# Minibinder variants against the Miro domain of *Schizosaccharomyces pombe* mitochondrial Rho GTPase 1

Target sequence: MKEVRVVICGDQGVGKSSLISALIQEDNVTSIPKVFPIISIPSNPDSNDDVSLVLVDTQSDSNEREYLAAEIKKANVICLVYSDNYSYERVSIFWLPYFRSLGVNVPIVLCENKSEDLDNYQGLHTIEHEMIPLINEFKEIEACILCSALEKINVNELFYMCRACVIY

Starting binder sequence: MSELEKLLEEAIEAMKELSEVVKKKGGRIQIRPPPKDEEEKEEFMKGHIIIYFFGRRKNAEEALKVLKKILSKLSGKDLEEQIEILKEIIEELK

A model of the two together, with the target as the first chain:
Amino acid sequence: MKEVRVVICGDQGVGKSSLISALIQEDNVTSIPKVFPIISIPSNPDSNDDVSLVLVDTQSDSNEREYLAAEIKKANVICLVYSDNYSYERVSIFWLPYFRSLGVNVPIVLCENKSEDLDNYQGLHTIEHEMIPLINEFKEIEACILCSALEKINVNELFYMCRACVIY
Amino acid sequence: MSELEKLLEEAIEAMKELSEVVKKKGGRIQIRPPPKDEEEKEEFMKGHIIIYFFGRRKNAEEALKVLKKILSKLSGKDLEEQIEILKEIIEELK
């Protein structure tokens, strides 16, 4: 395998493009595009493998459904992002059934973005009452993570896990 | 450096060591970086160590049990107390 194709999915406003920006734009970010073009990140020369990362940002707008479906069908792994109660419920009500309807069963890394304001109890509550039930219900969800694009918390770890779920 | 900054660095080092031990049990602890604002440093010192979960599905239930134990022991403690409790937990988990 020469590359891992990560398709980043989630409802509008959950922070898909913000997570990509946090990964690749290191300094004063003046703008974040509505949708990033496809980004290829070469393998680290110091790593033990030559597997590059291809990040595919998406738009969940109904006008873009054919493009979204085509990119999901090419995914090696899906990074599924939510950030609030509404987008959380959409994971089980819409996103998982949608992937299955496309015949897609690749690993899913579940990400809650905008976790910068969580205290220890809210973080534990999220893990126990939101992420664990979804993992138990949907075998496609291989890993889960709490992230903050704003504070750059767990952004590198998110994409490392996306890659790891395919390679290892 | 200030006494507050030294204590924050000690807390971060303890949490890094704990993170490595928890990782072997299928979980992961992420420490929120110390804030740059002095007012936020004071609030952080009130013992609000921030823990983020990151883990594979096959270990999720066991990792949750470990995290619940850690957080229950840290609850209601100031940062100095939390550092000592973290050191004890690290030794127990090894």
């Amino acid at each position: 395998m020469k590359e891992v194709r990560v398709v980043i999915c989630g409802d509008q406003g959950v922070g898909k493009s913000s997570l990509i920006s946090a990964l690749i734009q290191e300094d004063n970010v003046t703008s974040i595009p509505k949708v990033f073009p496809i980004i290829s990140i070469p393998s680290n020369p110091d790593s033990n493998d030559d597997v590059s990362l291809v990040l595919v940002d998406t738009q969940s707008d109904s006008n873009e459904r054919e493009y979204l479906a085509a990119e999901i069908k090419k995914a090696n792994v899906i990074c599924l992002v939510y950030s609030d109660n509404y987008s959380y419920e959409r994971v089980s009500i819409f996103w998982l059934p949608y992937f299955r309807s496309l015949g897609v069963n690749v690993p899913i890394v579940l990400c809650e973005n905008k976790s910068e304001d969580l205290d220890n109890y809210q973080g534990l509550h999220t893990i126990e009452h939101e992420m664990i039930p979804l993992i138990n219900e949907f075998k496609e969800i291989e890993a889960c993570i709490l992230c903050s694009a704003l504070e750059k918390i767990n952004v590198n770890e998110l994409f490392y896990m996306c890659r790891a779920c395919v390679i290892y | 450096m200030s006494e507050l900054e030294k204590l924050l660095e000690e807390a971060i080092e303890a949490m890094k060591e704990l993170s490595e031990v928890v990782k072997k049990k299928g979980g992961r602890i992420q420490i929120r970086p110390p804030p740059k604002d002095e007012e936020e440093k004071e609030e952080f010192m009130k013992g609000h160590i921030i823990i983020y979960f990151f883990g594979r599905r096959k270990n999720a239930e066991e990792a949750l049990k470990v995290l619940k134990k850690i957080l229950s022991k840290l609850s209601g403690k100031d940062l100095e107390e939390q550092i000592e409790i973290l050191k004890e937990i690290i030794e127990e988990l090894k």

All structures and binding effects described here are inferred by computation, not measured.

## The second strand and nearby loops

Step 1, p.Gly55Phe in the binder's second strand, is predicted to strengthen binding greatly. The starting design cannot be placed reliably on the target, whereas Phe55 settles against target Ile127, Ile132, Ile135 and Cys144 and forms a main-chain hydrogen bond with Cys144. The ring probably anchors the strand in this hydrophobic patch, and replacing a flexible glycine may also steady it. This variant becomes the current lead.

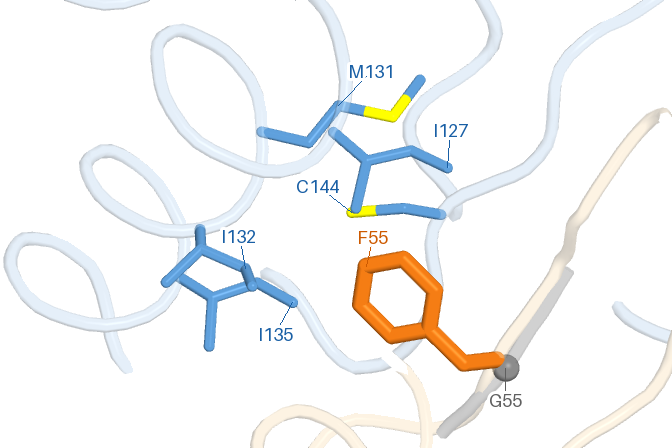
Binder p.Gly55Phe, with the old residue in gray, the new in orange, and target Ile127, Met131, Ile132, Ile135 and Cys144 in blue. Each close-up shows one of several predicted models, with close polar atoms joined by dashes; the text follows the consensus of the predictions, so the two can differ.

In step 2, the adjacent p.Arg56Leu is predicted to weaken binding severely and is not kept. Binder Arg56 rests against target Met161 and Cys165, but with leucine no dependable binding mode emerges. These nonpolar partners might seem to suit leucine, so the contacts alone do not explain the loss.

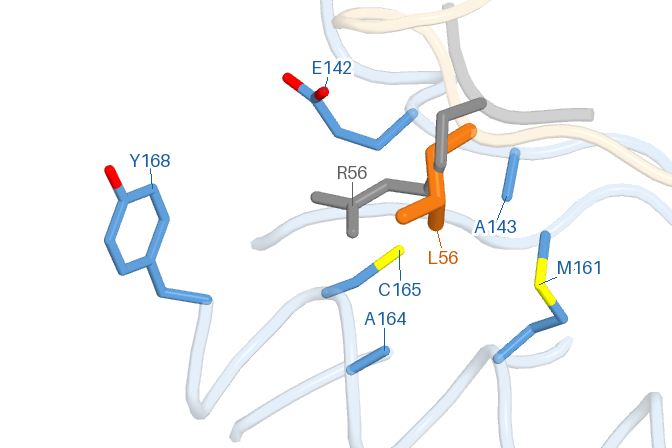
Binder p.Arg56Leu near target Met161, Ala164, Cys165 and Tyr168.

Step 3, p.Pro33His + p.Arg57Lys, is expected to hurt, and the current lead stands. Neither residue at binder loop position 33 engages the target consistently. Binder Arg57 hydrogen-bonds to the backbone of target Ile135, Phe138, Lys139 and Ile141; lysine gives up the bonds to Phe138 and Ile141, and binder Tyr52 loses its bond to target Asn154. The reduced network may matter, but so may the removal of a rigid proline.

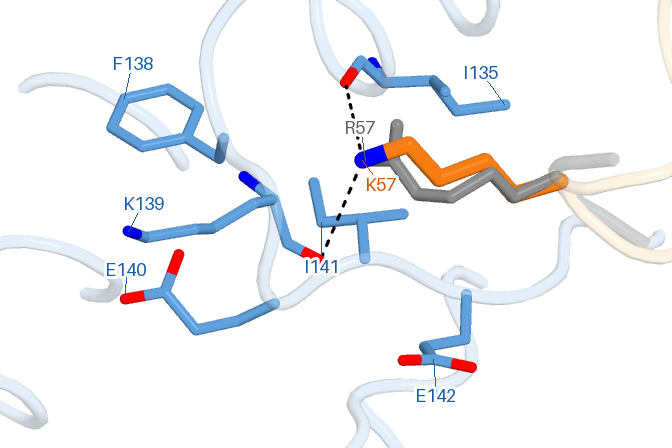
Binder p.Arg57Lys beside target Ile135 and the loop from Phe138 to Glu142.

## The third helix, the second strand and its flanking loops

Step 4, p.Phe53Trp + p.Leu71Val, is predicted to leave binding essentially unchanged and is not adopted. On the binder's strand, Trp53 still meets target Ile127 and adds a main-chain hydrogen bond with Leu146. In its third helix, Val71 retains target Asn120 and Leu124 and also reaches Tyr121. Both sites appear to accept another hydrophobic residue, without net benefit from the added contacts.

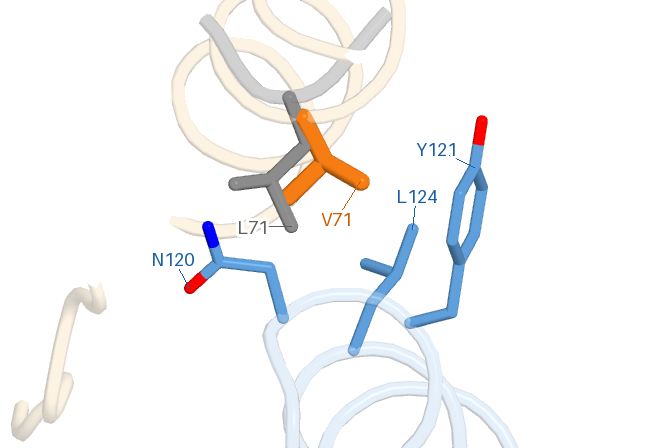
Binder p.Leu71Val facing target Asn120, Tyr121 and Leu124.

Step 5 tests p.Leu71Ser, which is inferior by the score and is dropped. Binder Ser71 still touches target Leu124, but exchanges packing against Asn120 for a hydrogen bond to its backbone. A small polar group seems a poor replacement for nonpolar bulk against this target helix.

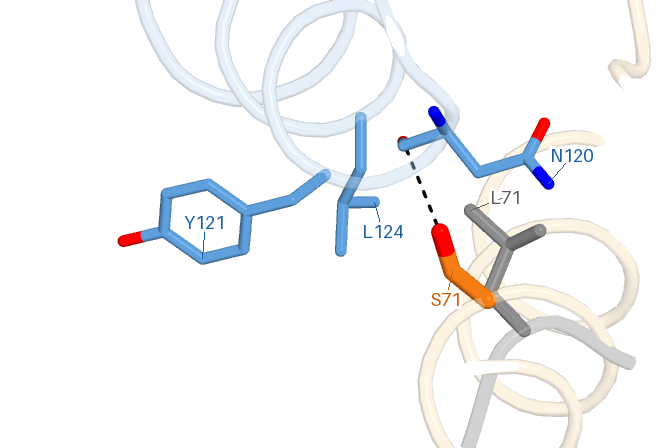
Binder p.Leu71Ser with target Asn120, Tyr121 and Leu124.

In step 6, p.Phe54Arg + p.Leu71Ile is predicted to improve binding slightly, and both substitutions enter the current lead. Binder Arg54 preserves packing with target Ile145, Glu157 and Met161 and hydrogen-bonds to Asn154, while binder Ile71 trades target Leu124 for Tyr121. New hydrogen bonds also join binder Phe53 to target Leu146 and binder Ser75 to target Tyr121. Arginine plausibly suits the partly polar surface, although neither substitution can be credited alone.

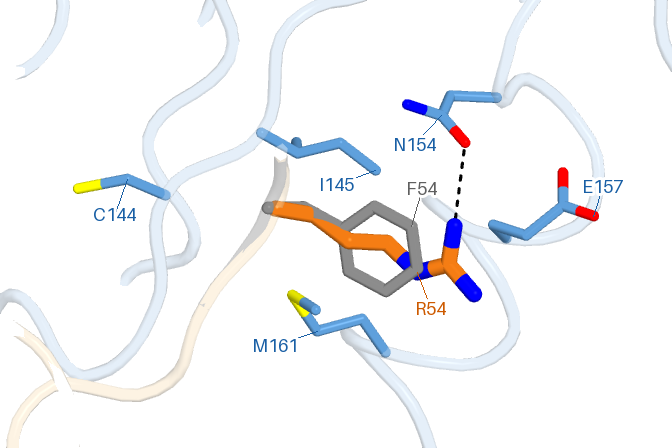
Binder p.Phe54Arg among target Ile145, Asn154, Glu157 and Met161.

Step 7, p.Ile50Arg + p.Arg54Gly, is expected to help slightly and is carried forward. In the loop before the binder's second strand, Ile50 only grazes target Leu118, Asp119 and Asn120, whereas Arg50 hydrogen-bonds to the backbone of target Glu116. Gly54 retains little contact, but binder Arg57 gains a salt bridge with target Glu142. Either a side chain at position 54 contributes little, or the gains elsewhere outweigh its loss.

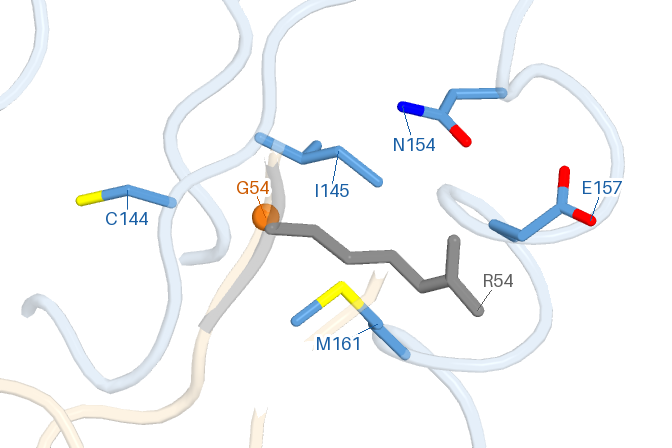
Binder p.Arg54Gly opposite target Cys144, Ile145, Asn154, Glu157 and Met161.

Step 8, p.Arg56Met + p.Arg57Tyr, is predicted to impair binding and is set aside. Binder Met56 extends its contact from target Cys165 to Ala143 and Met161. Tyr57 stays against target Ile135 and Glu142 but lacks arginine's salt bridge and its hydrogen bonds into the target loop. That loss is a likely cause, though a cost at position 56 cannot be excluded.

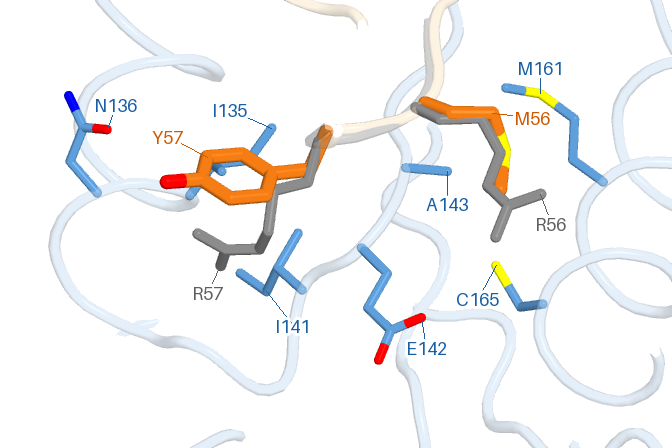
Binder p.Arg56Met + p.Arg57Tyr with target Ile135, Glu142, Ala143, Met161 and Cys165.

With p.Lys68Glu + p.Ile71Leu, step 9 is comparable by the score, so the current lead remains. Binder Lys68 forms a salt bridge with target Glu128, and Glu68 puts a like charge there instead. Leu71 keeps target Asn120 and Leu124 but loses Tyr121. The charge reversal may be tolerated because the original pair matters little, or because a new salt bridge from binder Arg28 to target Glu157 compensates.

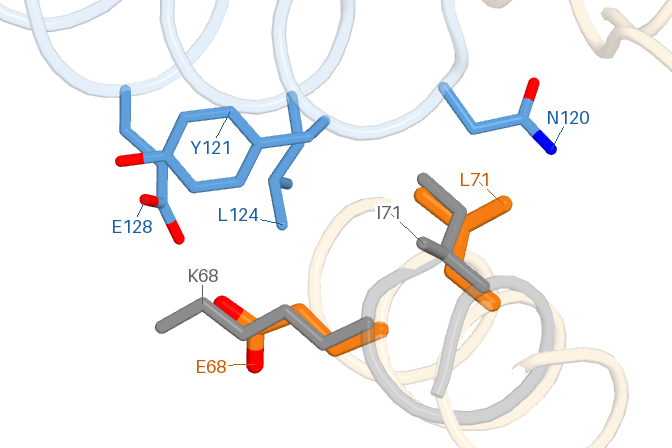
Binder p.Lys68Glu + p.Ile71Leu along target Asn120, Tyr121, Leu124 and Glu128.

Step 10, p.Arg50His + p.Arg57Asp, is predicted to weaken binding sharply and is discarded. Binder His50 loses the bond to target Glu116 and merely brushes Leu118 and Asn120. Asp57 keeps its main-chain bond with target Glu142, but the salt bridge and the other hydrogen bonds vanish. A short, negative side chain is probably ill suited to backbone carbonyls and a nearby glutamate, although both substitutions may contribute.

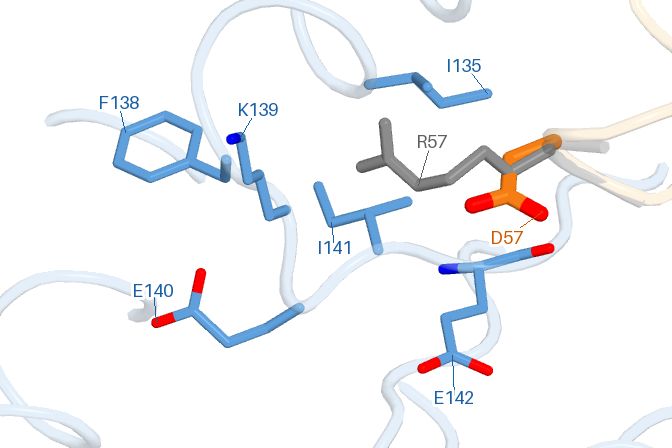
Binder p.Arg57Asp beside target Ile135, Phe138, Lys139, Ile141 and Glu142.

In step 11, p.Phe55Tyr is expected to hurt, so phenylalanine stays. Binder Tyr55 maintains the main-chain bond with target Cys144 and most of the packing, but no longer meets Ile132. The likely difficulty is fitting a polar hydroxyl into a site lined with isoleucines.

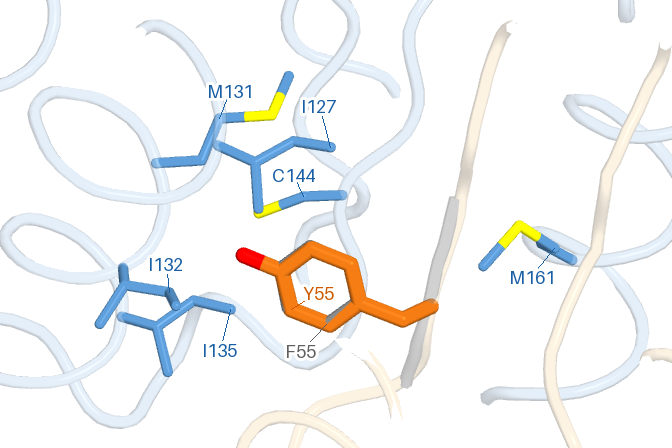
Binder p.Phe55Tyr among target Ile127, Met131, Ile132, Ile135 and Cys144.

## The first strand and the interface loops

Step 12, p.Gln30Trp in the binder's first strand, is expected to make little difference and is not retained. Gln30 lies against target Asn154, and the larger Trp30 also covers Ile153. Elsewhere, binder Arg28 and Arg50 gain hydrogen bonds to target Tyr160 and Leu118, respectively, while binder Arg57 loses its salt bridge. Extra aromatic surface here seems to offer no net advantage.

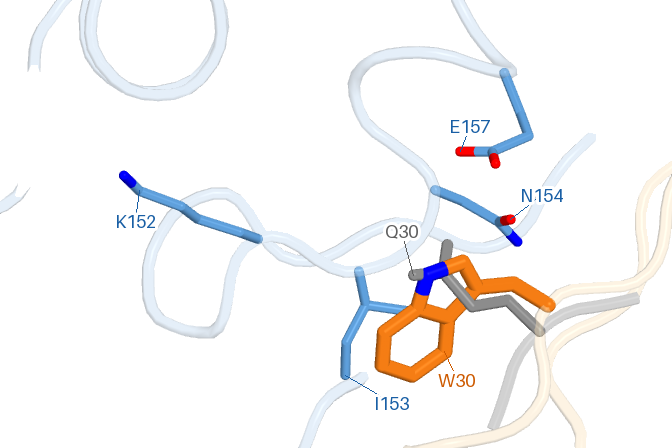
Binder p.Gln30Trp near target Lys152, Ile153, Asn154 and Glu157.

Step 13, p.Arg32Tyr + p.Arg57Phe, is far inferior by the score and leaves the current lead in place. Binder Tyr32 keeps target Ile153 and adds packing and a hydrogen bond with Glu151. Phe57 still lies against target Ile135 and Glu142, but its ring can supply neither arginine's hydrogen bonds nor its charge. Together with steps 8 and 10, this points to position 57 without isolating it.

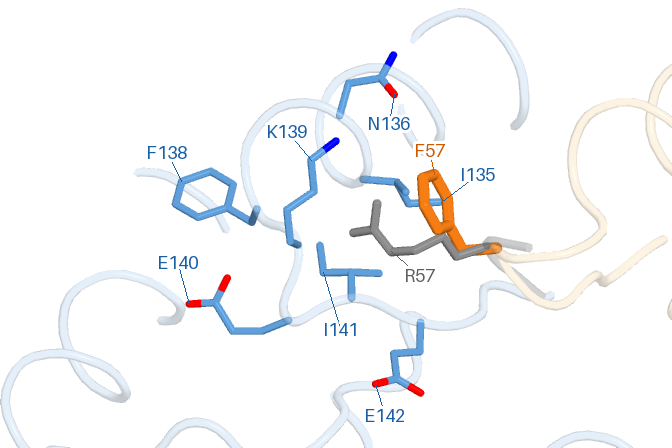
Binder p.Arg57Phe with target Ile135, Asn136 and the loop from Phe138 to Glu142.

For step 14, p.Arg32Glu + p.Arg57Lys, predicted binding is about the same, and neither substitution is kept. Binder Glu32 loses contact with target Ile153. Lys57 lacks the salt bridge but still donates hydrogen bonds to the backbone of target Lys139 and Ile141. Lysine thus appears able to stand in for arginine in some settings; step 3, which also includes it, differs in both background and partner substitution.

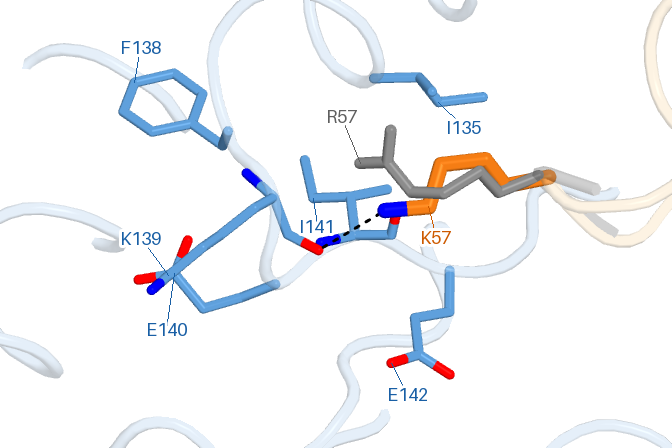
Binder p.Arg57Lys facing target Ile135, Lys139, Ile141 and Glu142.

Step 15, p.Arg32Asp + p.Arg50Asn, is roughly level by the score, and the current lead is unchanged. Binder Asp32 no longer reaches target Ile153, and Asn50 replaces the bond to target Glu116 with glancing contact near Asp119. Neither arginine seems essential, though new packing of binder Arg28 against target Glu157 and Tyr160 may mask a cost.

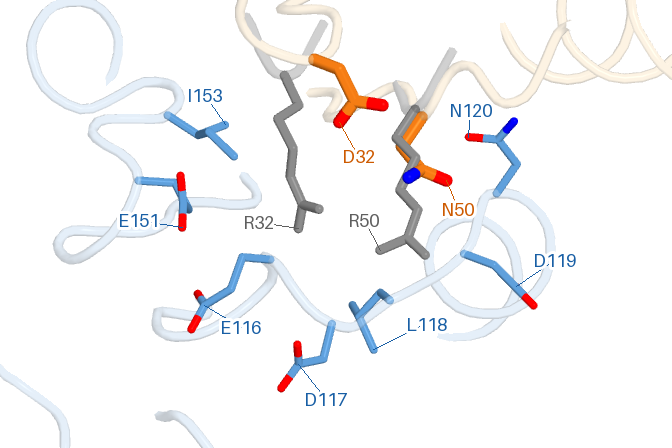
Binder p.Arg32Asp + p.Arg50Asn with target Glu116 through Asn120, Glu151 and Ile153.

## The middle of the third helix

Step 16, p.Val66Ile, is slightly superior by the score and joins the current lead. Neither side chain makes lasting contact with the target, although binder Arg28 now leans on target Tyr160. The contacts give no direct explanation; an effect on the binder's own packing or helix stability is possible.

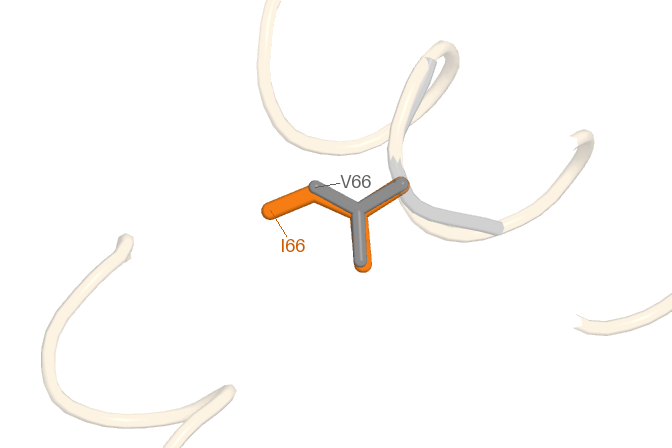
Binder p.Val66Ile, with no target residue near enough to be drawn.

Step 17, p.Leu67Phe, is predicted to strengthen binding and is retained. Binder Leu67 contacts target Leu124, whereas Phe67 meets Ile127. Binder Phe53 now takes up target Leu124, Phe55 adds target Met131, and Arg50 bonds to the backbone of target Leu118. Binder Arg28 and Arg32 lose their contacts with target Tyr160 and Glu116, respectively. The larger ring probably fills out the hydrophobic cluster between the binder's strand and helix and the target helix.

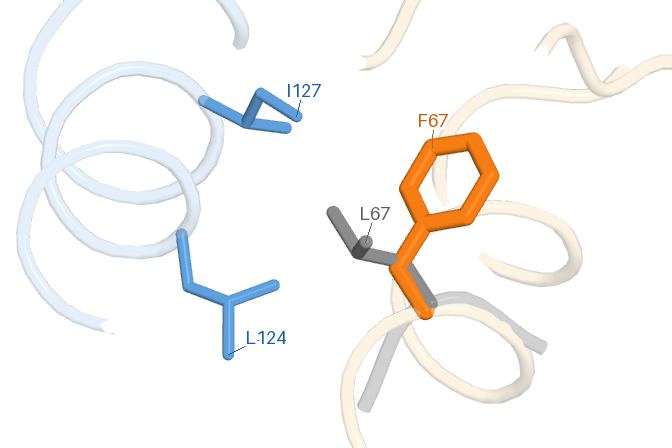
Binder p.Leu67Phe next to target Leu124 and Ile127.

## The interface as a whole

The step 17 variant is the best overall and is predicted to bind far more strongly than the start. It differs from the start by p.Ile50Arg + p.Phe54Gly + p.Gly55Phe + p.Val66Ile + p.Leu67Phe + p.Leu71Ile.

Final binder sequence: MSELEKLLEEAIEAMKELSEVVKKKGGRIQIRPPPKDEEEKEEFMKGHIRIYFGFRRKNAEEALKIFKKIISKLSGKDLEEQIEILKEIIEELK

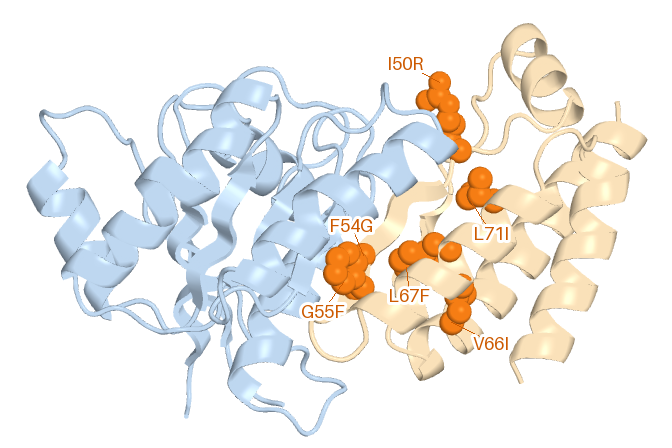
The final complex, with the target in pale blue, the binder in pale orange, and side chains that differ from the start as orange spheres.

The predictions favor a binder strand that pairs with the backbone of target Cys144 and Leu146 while presenting hydrophobic side chains to the helical surface from Leu124 to Ile135. Binder Phe55 is central, outperforming both glycine and tyrosine. Phe53 and Phe67 extend the cluster around target Ile127, and binder position 71 is best kept aliphatic, with isoleucine, leucine and valine all apparently acceptable.

At the end of the strand, the predictions favor arginine at binder positions 56 and 57. Arg56 lies along target Met161 and Cys165, while Arg57 donates hydrogen bonds to the target loop backbone and pairs with Glu142. The evidence for Arg57 comes only from combined substitutions, in which lysine is an inconsistent replacement. Binder positions 30, 32, 50, 54 and 68 appear more permissive.

The changes to avoid, on these predictions, are glycine or tyrosine at binder position 55, leucine at 56, serine at 71, and probably aromatic or acidic residues at 57.